Client: The target is a DUF427 domain-containing protein from Paracoccaceae.

Target sequence: MTTITIRPAAGSYTIRAKGAILGETSRAVELLEGGRAPVIYVPREDMAMAFLDPSDRQTTCPHKGVASYYSVATPEGRLQDVVWSYENPKPGAEGIKGYLAFYPDVMVQRV

Starting minibinder: MKEKEKLLKKIIKIFKSSNDEFNKAKGKLFERLLKRADSDEKKEHILRLAIEQLEKYLPKDYKKIKKEIEEVMAQ

Consultant: Every structure and binding outcome here is computed rather than measured.

Client: Can the binder mutation A25→H be regarded as beneficial for engaging the target?

Consultant: No, it is predicted to be very detrimental. Binder A25, on helix 2, grazes target A48, A50 and F51, and histidine leaves no reliable pose. Its bulk may be hard to accommodate in this particular parent.

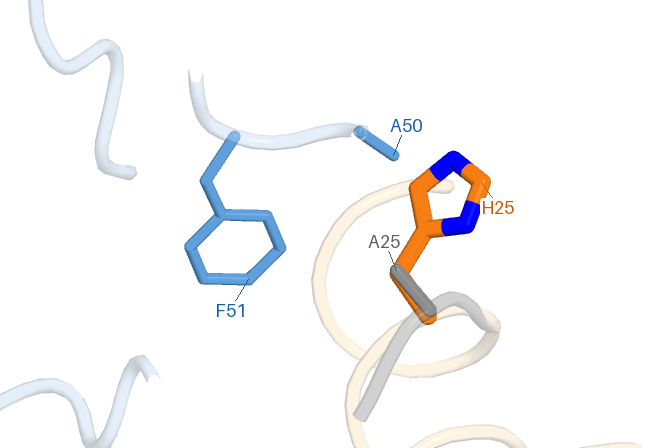
A25→H near target A50 and F51, with the old side chain gray, the new one orange and target residues blue. The close-ups each come from a single predicted structure, whose polar contacts are dashed; some don't hold up in repeat predictions, and the text doesn't count them.

Client: Evaluate the effect of Q53→Y on affinity.

Consultant: Predicted affinity decreases sharply. Binder Q53, on helix 3, hydrogen-bonds to the backbone of target G19 and I21 and rests against A20 and I21. Tyrosine yields no convincing complex, perhaps because it cannot reproduce the amide's bonds.

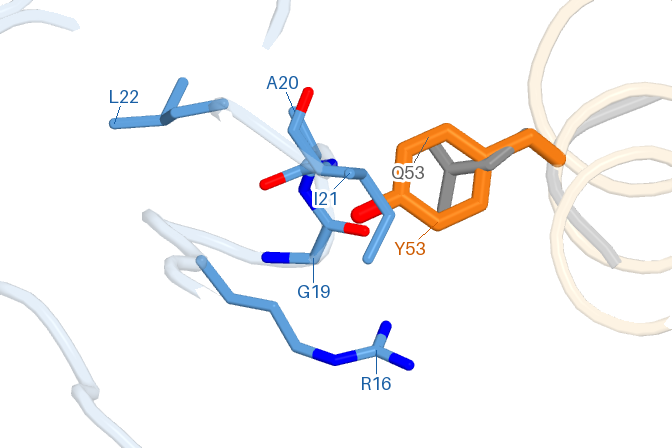
Q53→Y overlaid on the parent's pose, near target G19, A20 and I21.

Client: Would dropping E52→R from the panel mean missing a better binder?

Consultant: No, drop it; modelled binding declines steeply. Binder E52 forms a salt bridge with target R16. Arginine would put two positive charges together, which may explain why no dependable pose emerges.

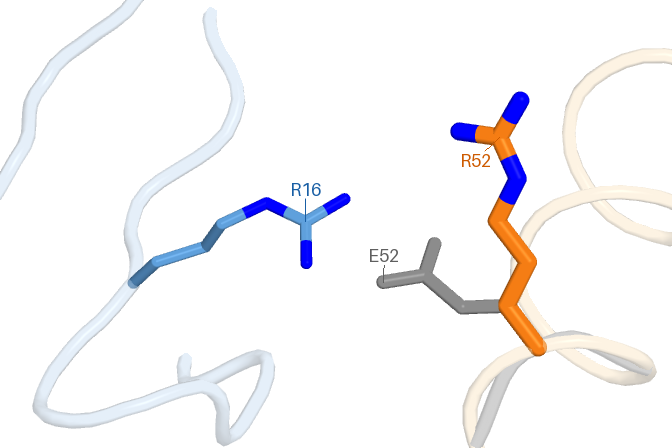
E52→R overlaid on the parent's pose, near target R16.

Client: Predict the consequence of K56→T/Y57→N for engagement.

Consultant: Much weaker engagement is expected. Binder K56 only brushes the target, but Y57 lies against target G19, A20 and E76 and hydrogen-bonds to all three. Neither replacement keeps a steady contact. Losing the tyrosine probably matters more, though this trial cannot separate them.

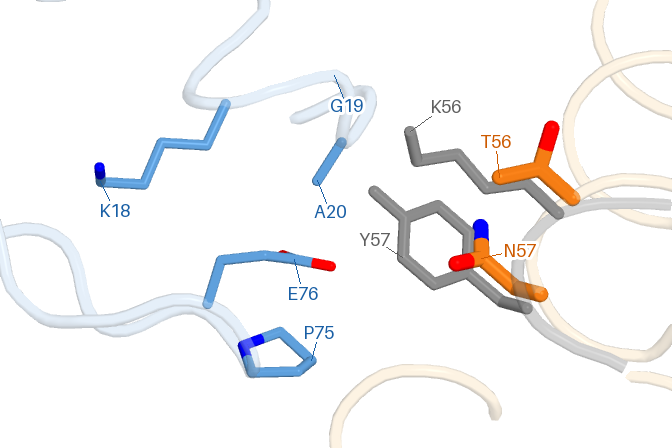
K56→T/Y57→N near target G19, A20 and E76.

Client: Help me understand how Y57→F affects recognition.

Consultant: Predicted recognition looks essentially the same. Phenylalanine loses the hydrogen bonds but still covers target G19 and A20, while binder K26 settles against target A20, I21 and F51. The ring seems more important than its hydroxyl. The parent keeps Y57.

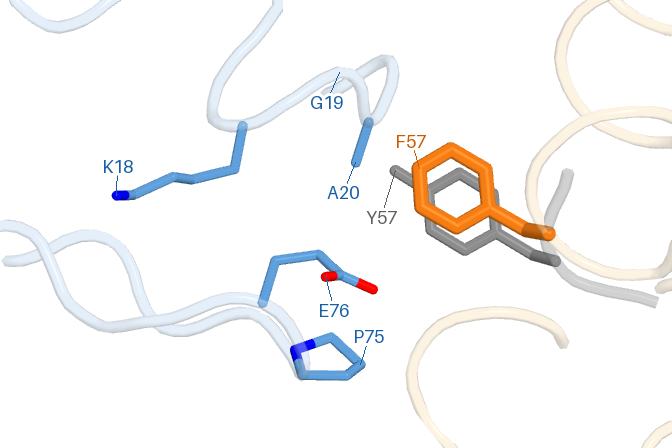
Y57→F near target G19, A20 and E76.

Client: Can Q53→R be regarded as beneficial?

Consultant: No, the predictions make it highly detrimental, with no trustworthy pose. Arginine can donate hydrogen bonds, but its length and charge may not suit the target backbone at G19 and I21, where glutamine fits.

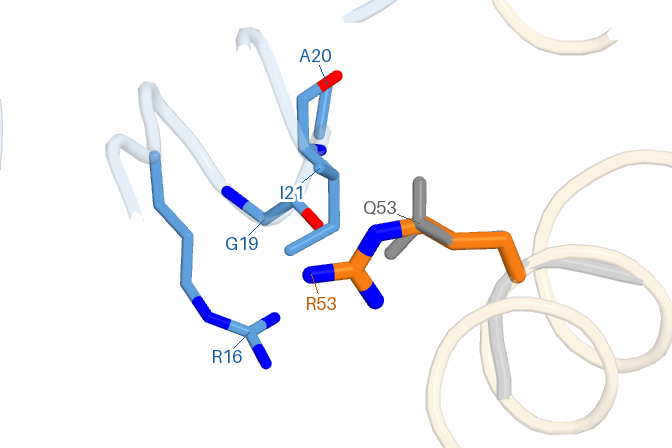
Q53→R overlaid on the parent's pose, near target R16, G19 and I21.

Client: Evaluate the effect of K26→Y/Y57→E on affinity.

Consultant: Computed affinity decreases. Where lysine made glancing contact, binder Y26 meets target I21 and F51 and bonds to the I21 backbone. However, binder E57 merely skims target P75, and binder Q53 loses its bond to target G19. Either mutation could be responsible.

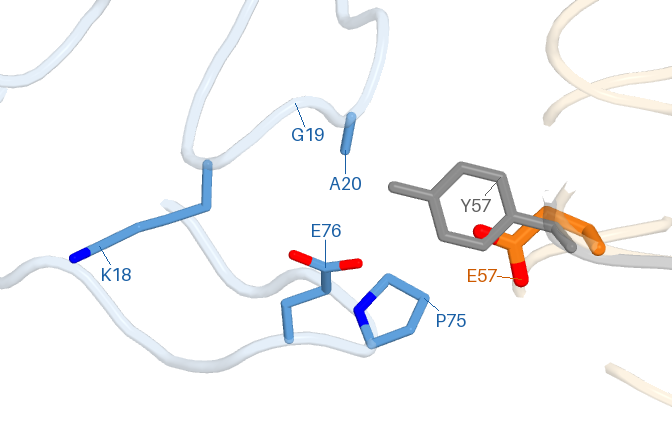
Y57→E near target G19, A20, P75 and E76.

Client: If I drop F22→T/R36→N, am I missing a better binder?

Consultant: No, predicted binding declines greatly. Binder F22 nestles against target F51, A73, T74 and P75, while binder R36 pairs with target D46. The variant has no reliable pose, plausibly from losing the hydrophobic packing, the salt bridge or both.

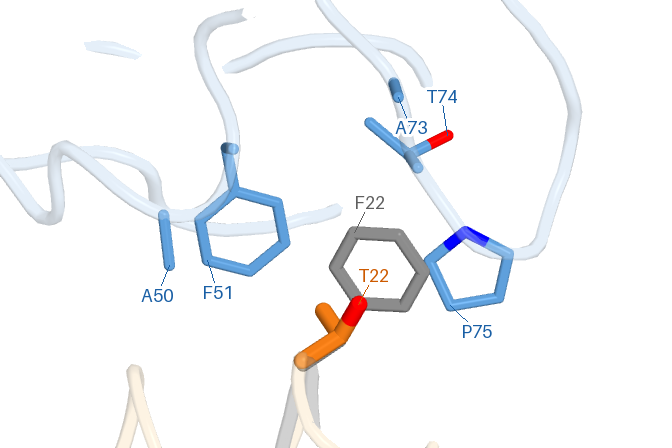
F22→T overlaid on the parent's pose, near target F51, A73, T74 and P75.

Client: Predict the consequence of F22→L/Y57→D.

Consultant: Engagement is expected to weaken. Binder L22 keeps hydrophobic contact, touching target A50, F51 and P75. Binder D57 gives up the ring's packing and brings a negative charge near target E76. That looks the likelier cause, although neither mutation is isolated.

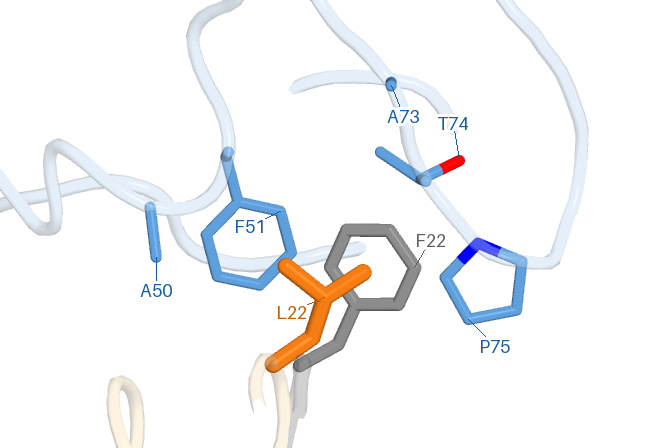
F22→L near target A50, F51 and P75.

Client: I wonder how K26→T affects recognition.

Consultant: Modelled recognition improves greatly, and this becomes the parent. Lysine grazes target A20, I21 and F51; threonine grazes only F51. Binder F22 trades target A73 and T74 for A20, while binder A25 and L29 gain packing against target F51 and I21, respectively. A smaller side chain may let its neighbours settle closer.

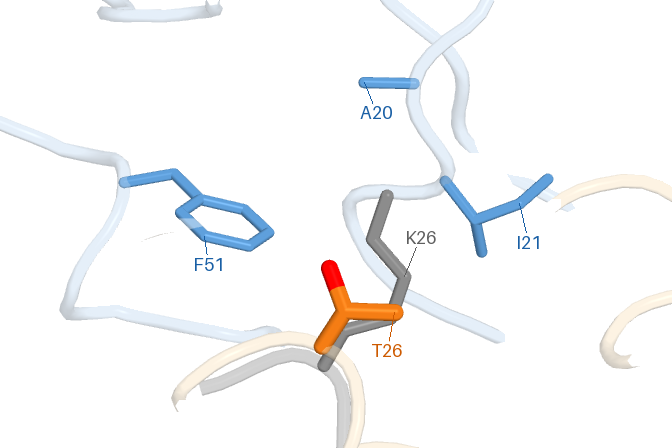
K26→T near target A20, I21 and F51.

Client: Can R36→M be regarded as beneficial?

Consultant: No, it is predicted to be inconsequential, so R36 stays. That arginine bonds to the backbone of target E45 and pairs with D46, but sits near the target's positive R27. Methionine only brushes target D46, so lost attraction and relieved repulsion may cancel.

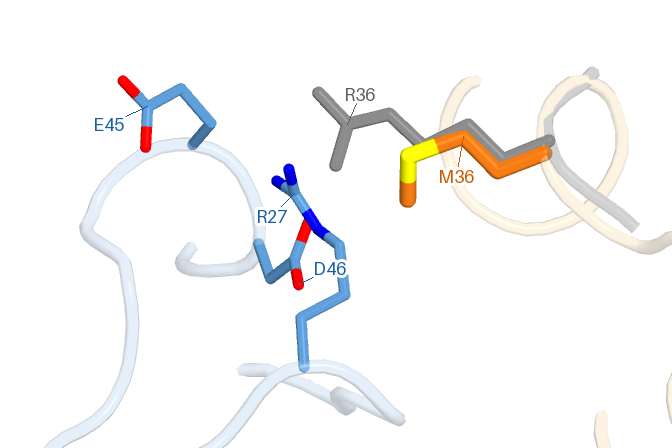
R36→M near target R27, E45 and D46.

Client: Evaluate the effect of T26→Y on affinity.

Consultant: Predicted affinity decreases sharply. Tyrosine again contacts target I21 and F51 and adds a backbone bond. Yet binder F22 and L29 lose their packing against target A20 and I21, and binder Q53 loses its bond to target G19. The ring seems to gain contacts at its neighbours' expense.

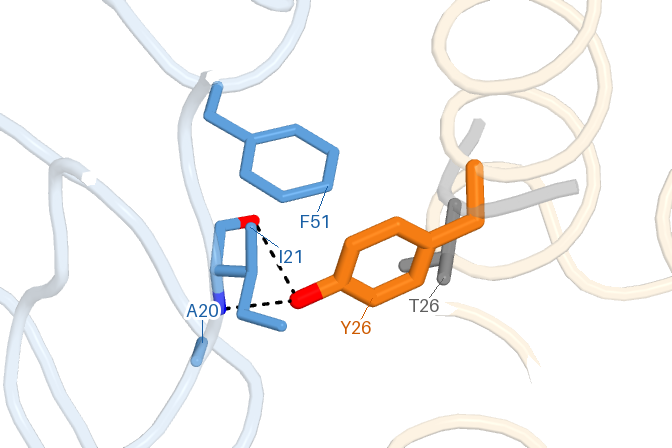
T26→Y near target A20, I21 and F51.

Client: Would dropping L29→F mean missing a better binder?

Consultant: Yes, keep it; it is predicted to bind better and becomes the parent. Leucine touches target I21, G23 and A48, whereas phenylalanine spans L22, G23, M47 and A48. The broader ring may better fill the space between the target's strand and loop.

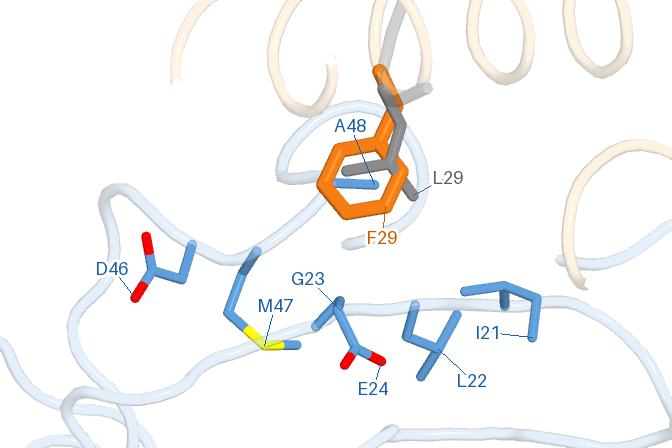
L29→F near target L22, G23, M47 and A48.

Client: Predict the consequence of Y57→E alone.

Consultant: Much weaker engagement is expected. Tyrosine here covers target G19, A20, P75 and E76. Glutamate abandons that packing and places like charge beside E76, probably a double penalty. Binder R32 and Q53 each lose a bond to the target backbone too.

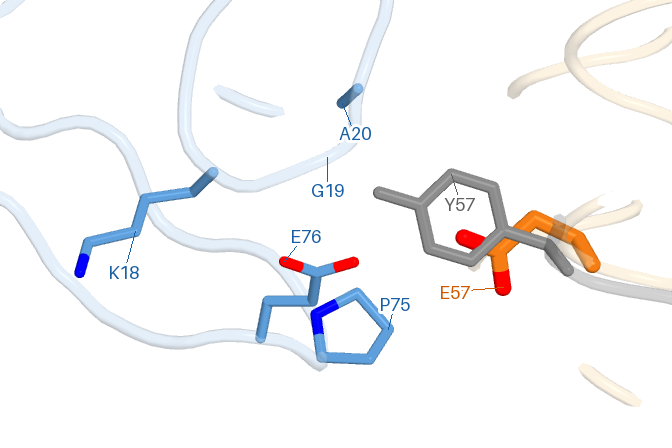
Y57→E near target G19, A20, P75 and E76.

Client: Help me understand how R32→N/L33→Y affects recognition.

Consultant: Computed recognition suffers badly. Binder R32 bonds to the backbone of target E45 and M47, which asparagine seems too short to reach. Binder Y33 keeps leucine's contact with target E24 and adds a hydrogen bond. Losing arginine may be the cause, but tyrosine's bulk could contribute.

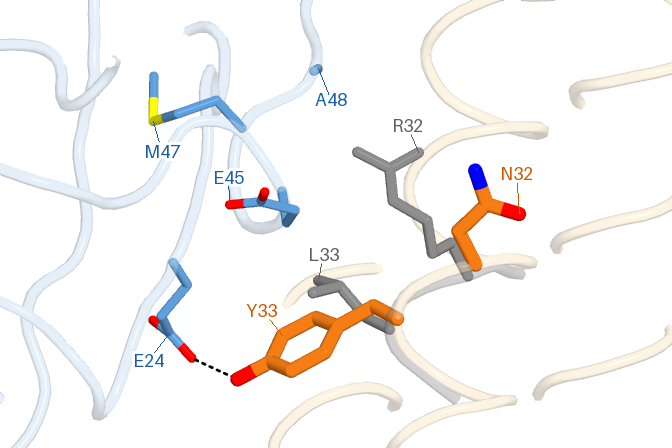
R32→N/L33→Y near target E24, E45 and M47.

Client: Can Q53→I be regarded as beneficial?

Consultant: No, it is modelled as strongly detrimental. Isoleucine still touches target I21, but its side chain cannot bond to the backbone there or at G19. Packing alone apparently cannot replace the amide.

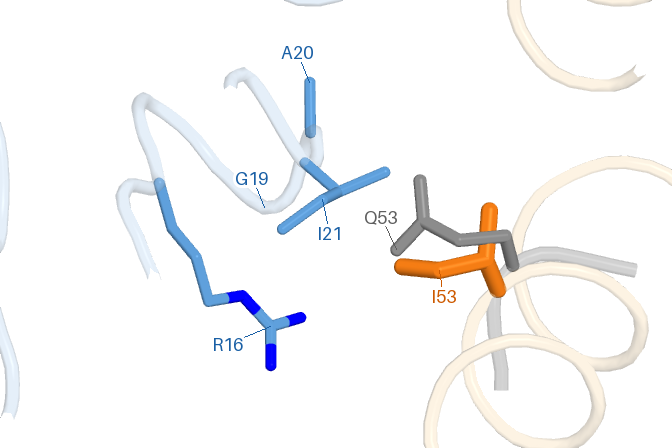
Q53→I near target G19, A20 and I21.

Client: Evaluate the effect of E21→F/A25→H on affinity.

Consultant: Predicted affinity increases, and both mutations are kept. Binder E21 has no steady contact, whereas F21 rests on target A50. Binder H25 reaches target A50 as well as alanine's partner, F51. Histidine fares badly in the starting design, so binder F21, T26 or F29 may help accommodate it; the contacts do not settle which.

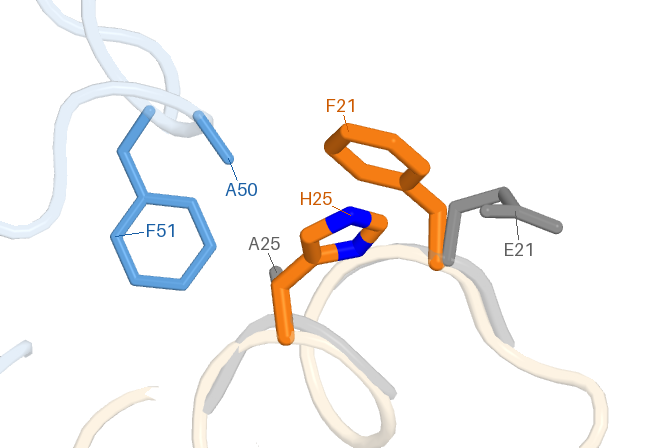
E21→F/A25→H near target A50 and F51.

Client: Which design is best overall?

Consultant: The one carrying E21→F/A25→H/K26→T/L29→F, which has a confidently modelled interface and is predicted to bind far better than the start.

Final sequence: MKEKEKLLKKIIKIFKSSNDFFNKHTGKFFERLLKRADSDEKKEHILRLAIEQLEKYLPKDYKKIKKEIEEVMAQ

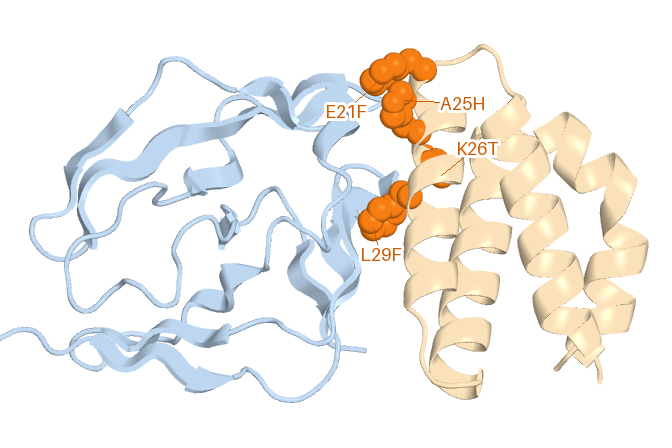
The final complex, with the target pale blue, the binder pale orange and the mutated side chains as orange spheres.

Client: What does this target want from a binder?

Consultant: On binder helix 2, the predictions favor hydrophobic packing: F22 against target F51 and P75, and F29 across target G23, M47 and A48. They prefer small threonine at binder position 26, and favor F21 with H25, as a pair, near target A50. Binder R32 appears worth keeping for its backbone bonding, while position 36 tolerates methionine.

On helix 3, they favor E52 opposite target R16, glutamine at 53 for backbone hydrogen bonding, and an aromatic ring at 57 over target G19 and A20. In the binder, they argue against arginine at 52, replacing Q53, acidic residues at 57, and tyrosine at 26, even though it adds contacts of its own.